Client: The target is competence protein ComFB from Paenibacillaceae: MISSRDLSILNVMEPIVSHLFEDNYVKTGALKCACDKCQLDIILLTLNHLTPHYTSSQAGEAYIKAHYLEPQLQSDVLREITNAVKVIEEHPNH

The starting antibody Fv, numbered sequentially along each chain, heavy (HC) and light (LC), is: VH: QITLKESGPTLVKPTQTLTLTCTVSGFSLTSYAVNWIRQPPGKALEWLGVILGLGQTFYNAAFMSRLTITKDNSKNQVVLTMNNMDPVDTATYYCARGEFGLIFTDPAYWGQGTLVTVSS VL: DIQMTQSPSSLSASVGDRVTITCKASQDIEDYLAWYQQKPGKAPKLLIYDADSRFTGVPDRFSGSGYGTDFTFTISSLQPEDIATYFCQQYYNLRSTFGQGTKLEIK

Predicted starting complex, target first:
């Protein structure tokens, strides 16, 4: 059995979501609470509402990231981030 | 108090480039998206595009080839540029602020609008 | 692009009537739907956002409902000052679109 610790597995949606969240909410100051717990909860809730895209290579990561440059796909990710922000800001875990 | 005000020429000849400036106050352009919407006389509202807090832009597909939105955060200005104007582009042009710093814009705050007439 | 089909295109009603206007989206837009009131010569005013939430200062005779593709805007008891054109707007994707409008007149 191969352990997940022995595999270089990445869900490419993690860096995609983190980047879009940083640029559209953190850097813009558009959060009611910007603490680490709220930011983590937003990212986790977002990821749980998106289809994951796994790869084990930098080439695979680059391919998936390039696909997500499509404006409609970016809009879909940003919408899920917005839904997550609304939920977490209503019921923060701190 | 949140305000937006459109300024620029009210008469443009066919083929010319329209430049309109939206001057804002009461909020930071780094935190809120600003939309451009137009309305031909007696017709429906037509969304043109949006510029987000960090400057990313999204445009109506029908206008993408001739439409540019830019901004200067320090001057509180958002600029609409539309090339190759035609008489069908005669409309009242509005800038409007959405809620939160995103493209998901249900604009709550509108400028008064400026009528741009395109004719010879 | 997501098409918004608004009906009716015009409507006459009496003061005190219940008025209903509908918008249908060409695809699922969840609750990313707003309703605006526009009087002649004026900029639109936001009344309802996220399908059913009233904007600040909007009288409670104005309401909205719906999810997915079918949305309804209601004025529970029409007042003379409600003469206007009403628009729906989707903001589900990057390229927002408006309905064609419903012109509301008083009989």
């Amino acid at each position: 059995m191969i352990s997940s610790r022995d595999l270089s597995i990445l869900n490419v949606m993690e860096p995609i979501v983190s980047h879009l969240f940083e640029d559209n909410y953190v850097k813009t100051g558009a959060l009611k609470c910007a603490c680490d717990k709220c930011q983590l909860d937003i990212i986790l809730l977002t990821l749980n509402h998106l289809t994951p895209h796994y790869t084990s290579s930098q080439a695979g990561e680059a391919y998936i990231k390039a696909h997500y440059l499509e404006p409609q796909l970016q809009s879909d990710v940003l919408r899920e981030i917005t839904n997550a922000v609304k939920v977490i800001e209503e019921h923060p875990n701190h | 108090q949140i305000t937006l005000k459109e300024s620029g020429p009210t008469l443009v000849k066919p083929t010319q480039t329209l430049t309109l400036t939206c001057t804002v106050s009461g909020f930071s352009l780094t935190s809120y998206a600003v939309n451009w919407i137009r309305q031909p006389p007696g017709k429906a509202l037509e969304w043109l595009g949006v510029i987000l807090g960090l400057g990313q832009t999204f445009y109506n597909a029908a206008f993408m080839s001739r439409l540019t939105i830019t901004k200067d955060n320090s001057k509180n200005q958002v600029v609409l540029t539309m090339n190759n104007m035609d008489p069908v582009d005669t409309a009242t042009y509005y800038c409007a602020r959405g809620e939160f710093g995103l493209i998901f814009t249900d604009p709550a705050y509108w400028g008064q609008g400026t009528l741009v007439t395109v004719s010879s | 692009d997501i098409q918004m089909t608004q009906s009716p295109s015009s409507l006459s009603a009496s003061v005190g009537d219940r008025v209903t206007i509908t918008c249908k989206a060409s695809q699922d837009i969840e609750d990313y739907l707003a309703w605006y009131q526009q009087k002649p010569g004026k900029a639109p005013k936001l009344l309802i956002y996220d399908a059913d939430s009233r904007f600040t200062g909007v009288p409670d005779r104005f309401s909205g409902s719906g999810y997915g593709t079918d949305f309804t805007f209601t004025i529970s008891s029409l007042q003379p000052e409600d003469i206007a054109t009403y628009f729906c707007q989707q903001y589900y994707n990057l390229r927002s679109t408006f309905g064609q409008g419903t012109k509301l007149e008083i009989k």

Consultant: The structures and changes in binding described here are all predictions, not measurements.

Client: What does the first round, HC L52→Y + HC F104→V, do?

Consultant: Predicted affinity is far lower. HC F104 rests against target L78 and R79, while HC L52 only grazes target N24. The variant has no reliable pose, so its contacts cannot explain the drop. The start remains the running best.

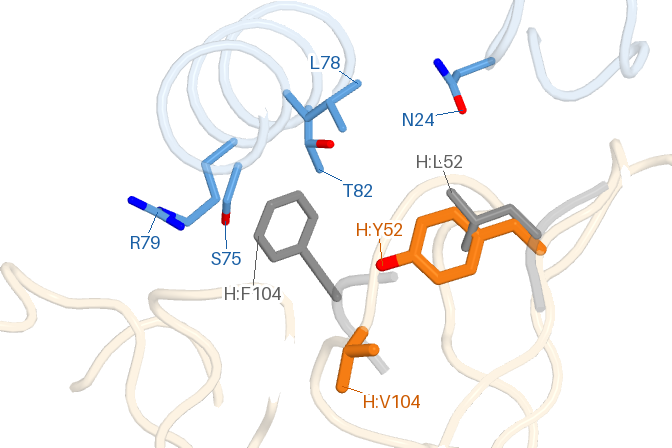
HC F104→V + HC L52→Y near target N24, L78 and R79, with old side chains gray, new ones orange and target residues blue. In every panel, a dashed line is a polar contact in that particular model; the text goes by what most predictions agree on, which may be fewer bonds.

Client: And HC L54→S + HC Q56→M?

Consultant: This is predicted to bind far better and becomes the running best. In CDR-H2, HC L54 lies against target D23 and K27; serine keeps the former contact and hydrogen-bonds to target N24. HC 56 trades a hydrogen bond with target Q74 for packing on target L20, and HC F58 gains target Q74 and L78. Matching polar with polar and nonpolar with nonpolar probably helps, though neither replacement is isolated.

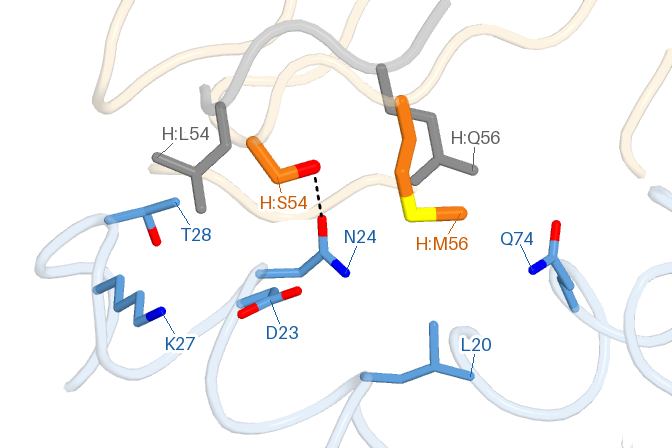
HC L54→S + HC Q56→M with target L20, D23, N24, K27 and Q74.

Client: What about HC F100→T + HC L102→D + HC I103→L?

Consultant: Predicted affinity is higher, and all three CDR-H3 replacements carry forward. HC 102 goes from skimming target T82 to packing and hydrogen-bonding with target Y25. HC 103 shifts from target L78 to S75, while HC 100 largely releases target G29 and A30. The new hydrogen bond may outweigh that loss, but the credit cannot be divided.

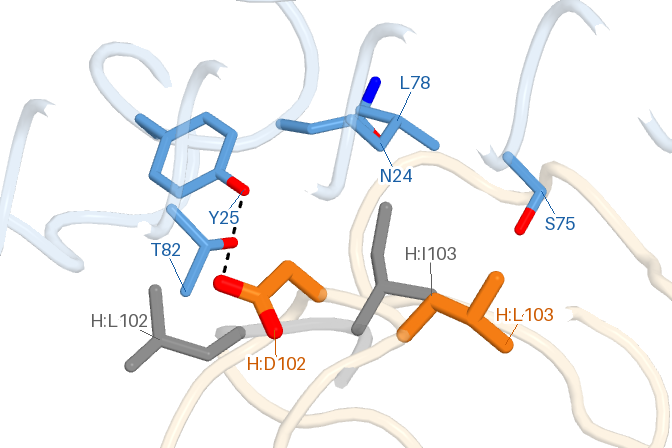
HC I103→L + HC L102→D with target Y25, S75, L78 and T82.

Client: How does LC Y32→D + LC Y92→G fare?

Consultant: It is expected to be a much weaker binder than the running best. LC Y32 covers target R79, T82 and N83, hydrogen-bonding to the last; aspartate instead forms salt bridges with target R79 and K86. LC G92 keeps the backbone hydrogen bond to target R79 but loses the packing. Charge pairing apparently cannot make up for the two rings.

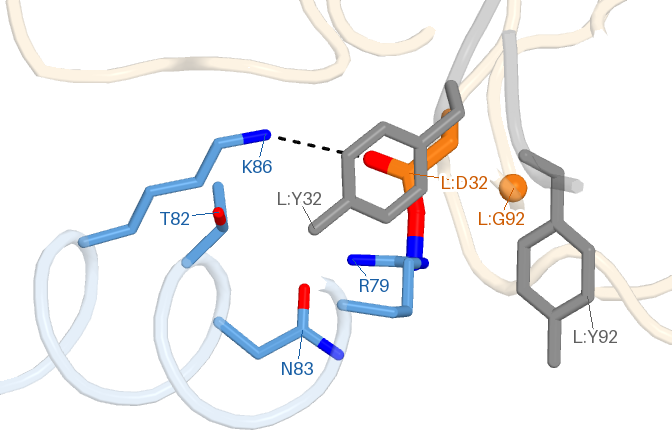
LC Y32→D + LC Y92→G with target R79, T82, N83 and K86.

Client: And HC L103→S + LC N93→F?

Consultant: That is predicted to bind far worse. Beforehand, HC L103 sits against target S75, and LC N93 lightly brushes target Q72, S75 and R79. The variant cannot be placed with confidence, leaving the cause open.

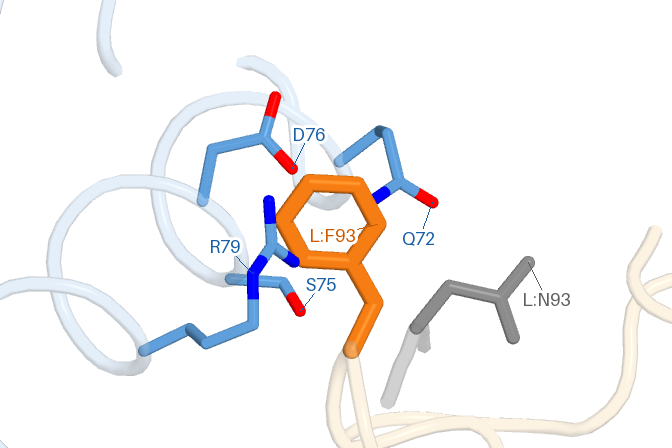
LC N93→F, laid onto the earlier design's pose, with target Q72, S75, D76 and R79.

Client: What happens with LC Y32→D + LC F55→A?

Consultant: Predicted affinity is again much lower. LC 32 exchanges its packing and its hydrogen bond to target N83 for a salt bridge with target R79. LC 55 has no consistent target contact either way. Losing the tyrosine is the likelier cause, although an indirect effect of the alanine remains possible.

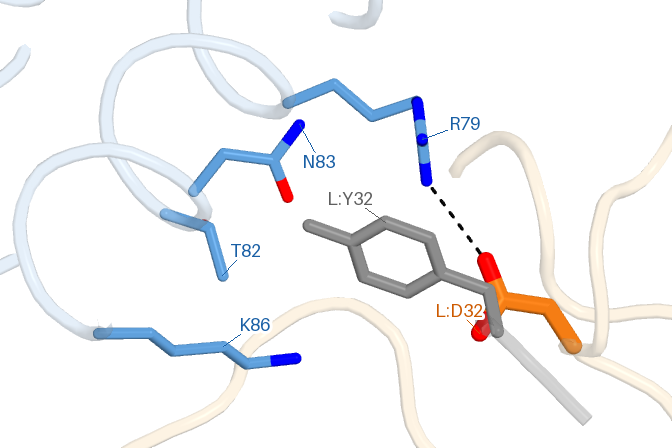
LC Y32→D with target R79, T82, N83 and K86.

Client: Next is HC M56→S + LC E30→L.

Consultant: The pair is expected to hurt badly. HC M56 contacts target L20, which a short, polar serine would probably cover poorly. Replacing LC E30 removes a negative charge near target E80, but also a hydrogen-bond partner for target N83. With no dependable pose, these are only possible explanations.

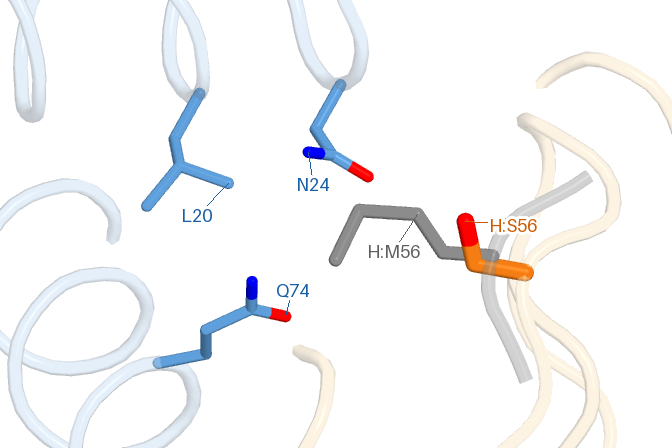
HC M56→S with target L20, N24 and Q74.

Client: What of HC F58→W + HC F104→Y?

Consultant: It is predicted to bind much worse. HC 58 adds target S75 to its contacts with target P71, Q74 and L78. But where HC F104 spans target S75, L78, R79 and T82, tyrosine keeps only the serine, with a hydrogen bond. Its hydroxyl may suit this spot poorly, though the bulkier tryptophan could also contribute.

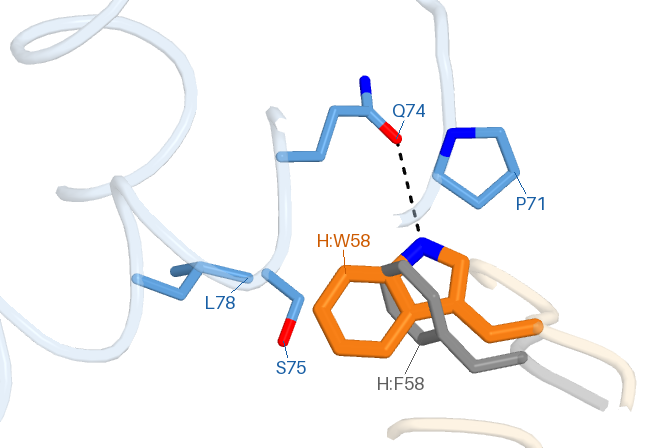
HC F58→W with target P71, Q74, S75 and L78.

Client: And HC T30→L + HC T100→I?

Consultant: A far weaker binder is expected. HC 30 hardly reaches target T28 in either form. HC I100 settles more closely on target A30, and HC L103 gains target L78, while HC D102 loses its packing on target Y25. These modest shifts do not explain so large a drop.

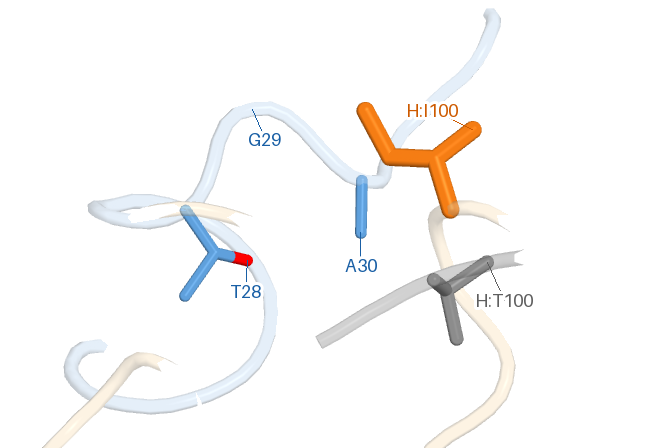
HC T100→I with target T28, G29 and A30.

Client: How about HC G101→P + HC D102→L?

Consultant: This is expected to help, and it becomes the running best. HC G101 has no stable contact, whereas proline meets target A30. HC 102 gives up its hydrogen bond but now lies across target Y25, T82, V85 and K86, and HC L103 moves onto target Y25 and L78. Leucine at HC 102 made little contact just before the third round, so the reshaped loop, perhaps stiffened by proline, may position it better.

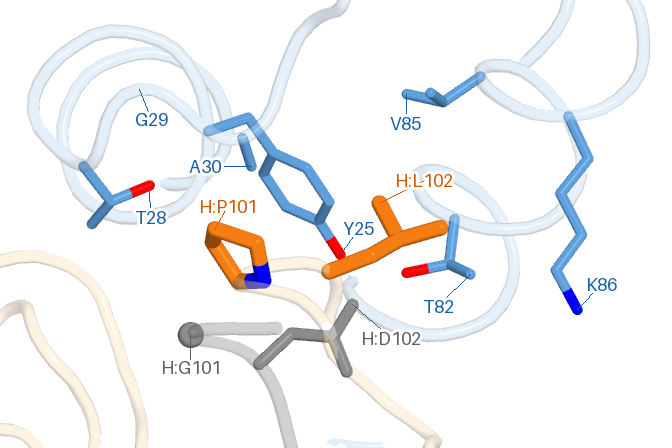
HC D102→L + HC G101→P, with the old binder laid onto the new pose, near target Y25, A30, T82, V85 and K86.

Client: What does HC S54→T + HC L102→Y + HC F104→R give?

Consultant: Far lower predicted affinity. It alters the hydrogen-bond partner of target N24 and two hydrophobic side chains that together cover the target helix from S75 to K86. Added bulk or charge could be responsible, but no trustworthy pose emerges.

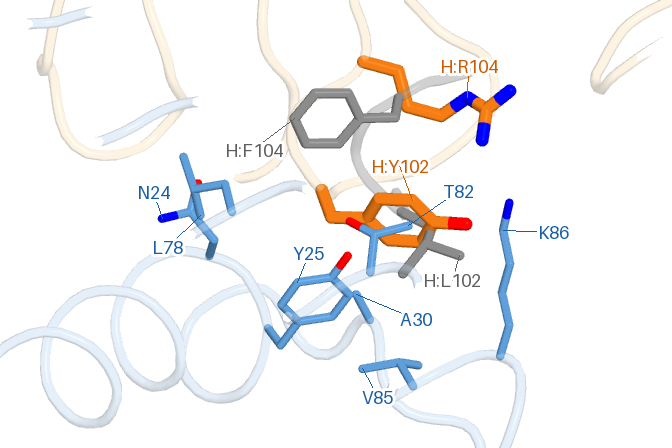
HC L102→Y + HC F104→R with target Y25, L78, T82, V85 and K86.

Client: And HC L52→Y + HC S54→Y?

Consultant: This is predicted to bind far worse too. HC L52 only skirts target N24 and L78, while HC S54 fits against target D23 and N24. Two large rings might crowd that area, though the variant's placement is too uncertain to tell.

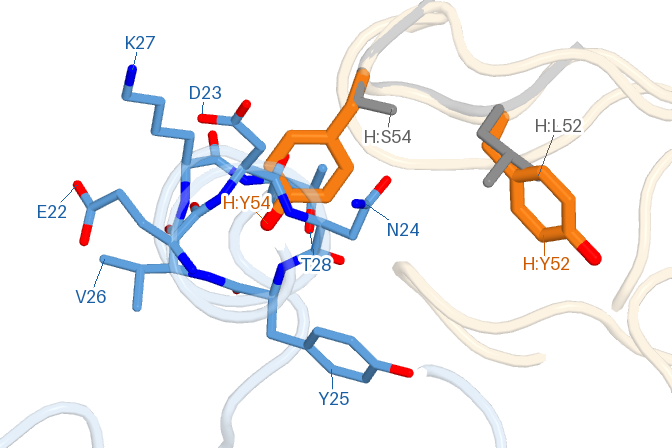
HC S54→Y + HC L52→Y, laid onto the earlier design's pose, with target D23, N24, Y25 and K27.

Client: What about LC Y32→W + LC N93→S?

Consultant: Predicted affinity is essentially unchanged, so the running best stays. Tryptophan still lies on target R79, and packs against target N83 instead of hydrogen-bonding to it. Serine keeps the hydrogen bond to target Q72 but loses the one to R79. Another large aromatic seems acceptable at LC 32, at least in this pairing.

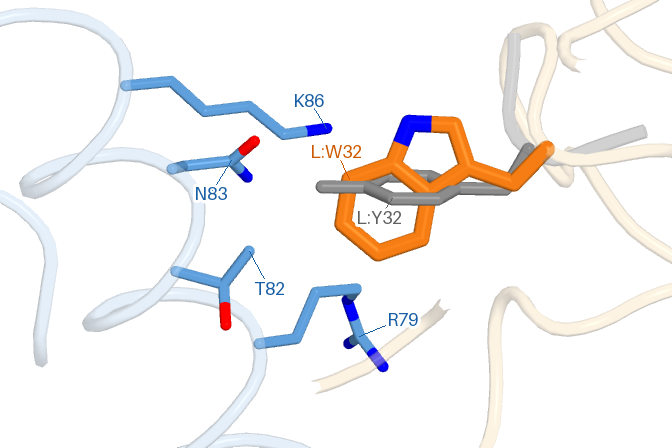
LC Y32→W with target R79, T82, N83 and K86.

Client: And HC F58→Y + LC Y32→V?

Consultant: It is expected to be a much weaker binder. HC 58 keeps target P71 but loses Q74. LC V32 scarcely reaches target R79 and lacks the hydrogen bond to N83, and HC L102 loses target T82 and V85. This fits a need for a ring at LC 32, without isolating it.

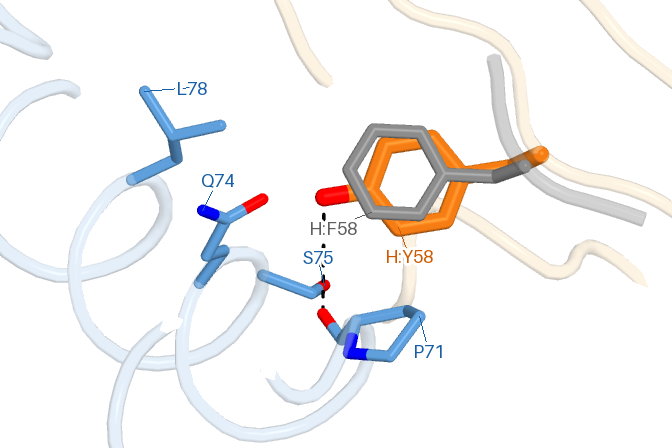
HC F58→Y with target P71, Q74, S75 and L78.

Client: How does HC S31→V + LC Y92→R turn out?

Consultant: It is predicted to bind worse. Valine lacks the hydroxyl that lets HC S31 hydrogen-bond to the backbone of target T28. LC R92 retains the packing and backbone hydrogen bond with target R79 but brings positive charges together. Either change could account for the decline.

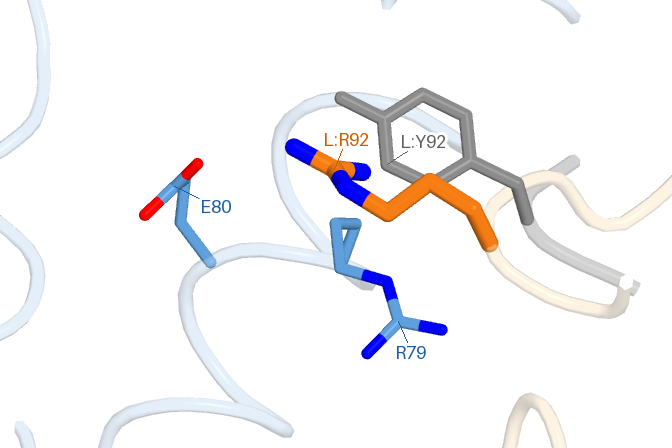
LC Y92→R with target R79 and E80.

Client: And HC P101→M + HC F104→R?

Consultant: Predicted affinity is far lower. HC M101 touches target G29 as well as A30, but HC R104 abandons the packing on target S75, L78, R79 and T82 and ends up near positively charged target K86. Lost packing and repulsion are plausible causes, as is losing the proline's stiffness.

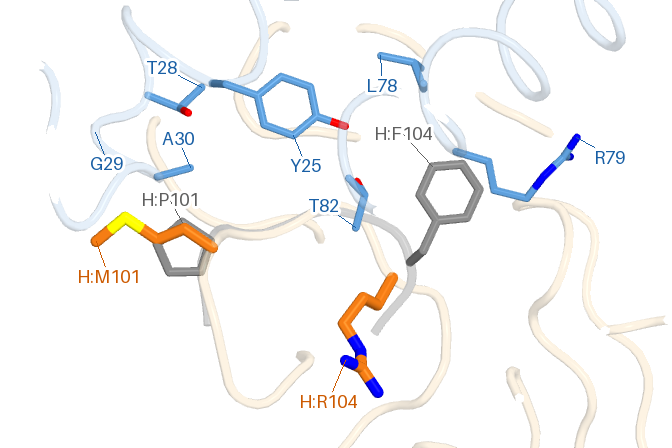
HC F104→R + HC P101→M with target G29, A30, L78, R79 and T82.

Client: Which design ranks highest overall?

Consultant: The one from round ten, predicted to bind far better than the start. It carries HC L54→S + HC Q56→M + HC F100→T + HC G101→P + HC I103→L, with HC 102 back at leucine and the LC unchanged.

Its sequence is: VH: QITLKESGPTLVKPTQTLTLTCTVSGFSLTSYAVNWIRQPPGKALEWLGVILGSGMTFYNAAFMSRLTITKDNSKNQVVLTMNNMDPVDTATYYCARGETPLLFTDPAYWGQGTLVTVSS VL: DIQMTQSPSSLSASVGDRVTITCKASQDIEDYLAWYQQKPGKAPKLLIYDADSRFTGVPDRFSGSGYGTDFTFTISSLQPEDIATYFCQQYYNLRSTFGQGTKLEIK

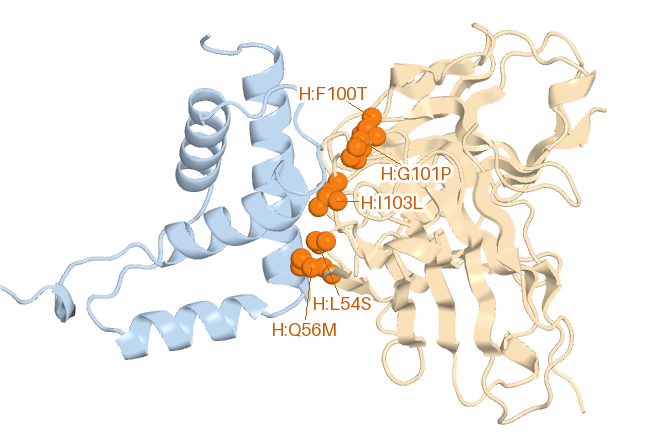
The whole final complex, with the target pale blue, the binder pale orange and side chains that differ from the start as orange spheres.

Client: So what does this target want from a binder?

Consultant: The predictions favor a hydrophobic CDR-H3: HC P101 on target A30, followed by HC L102, L103 and F104 across target Y25 and the helix from S75 to K86. In CDR-H2, they favor a small hydrogen-bonding residue at HC 54 for target N24, with nonpolar HC M56 and F58 against target L20, P71 and Q74. Aromatics at LC 32 and LC 92 suit target R79, and HC S31 supplies a hydrogen bond to target T28.

They disfavor valine, tyrosine or arginine at HC 104, aspartate or valine at LC 32, tyrosine at HC 52, and positive charge beside target R79 or K86. Every round combines replacements, so each of these preferences is an inference.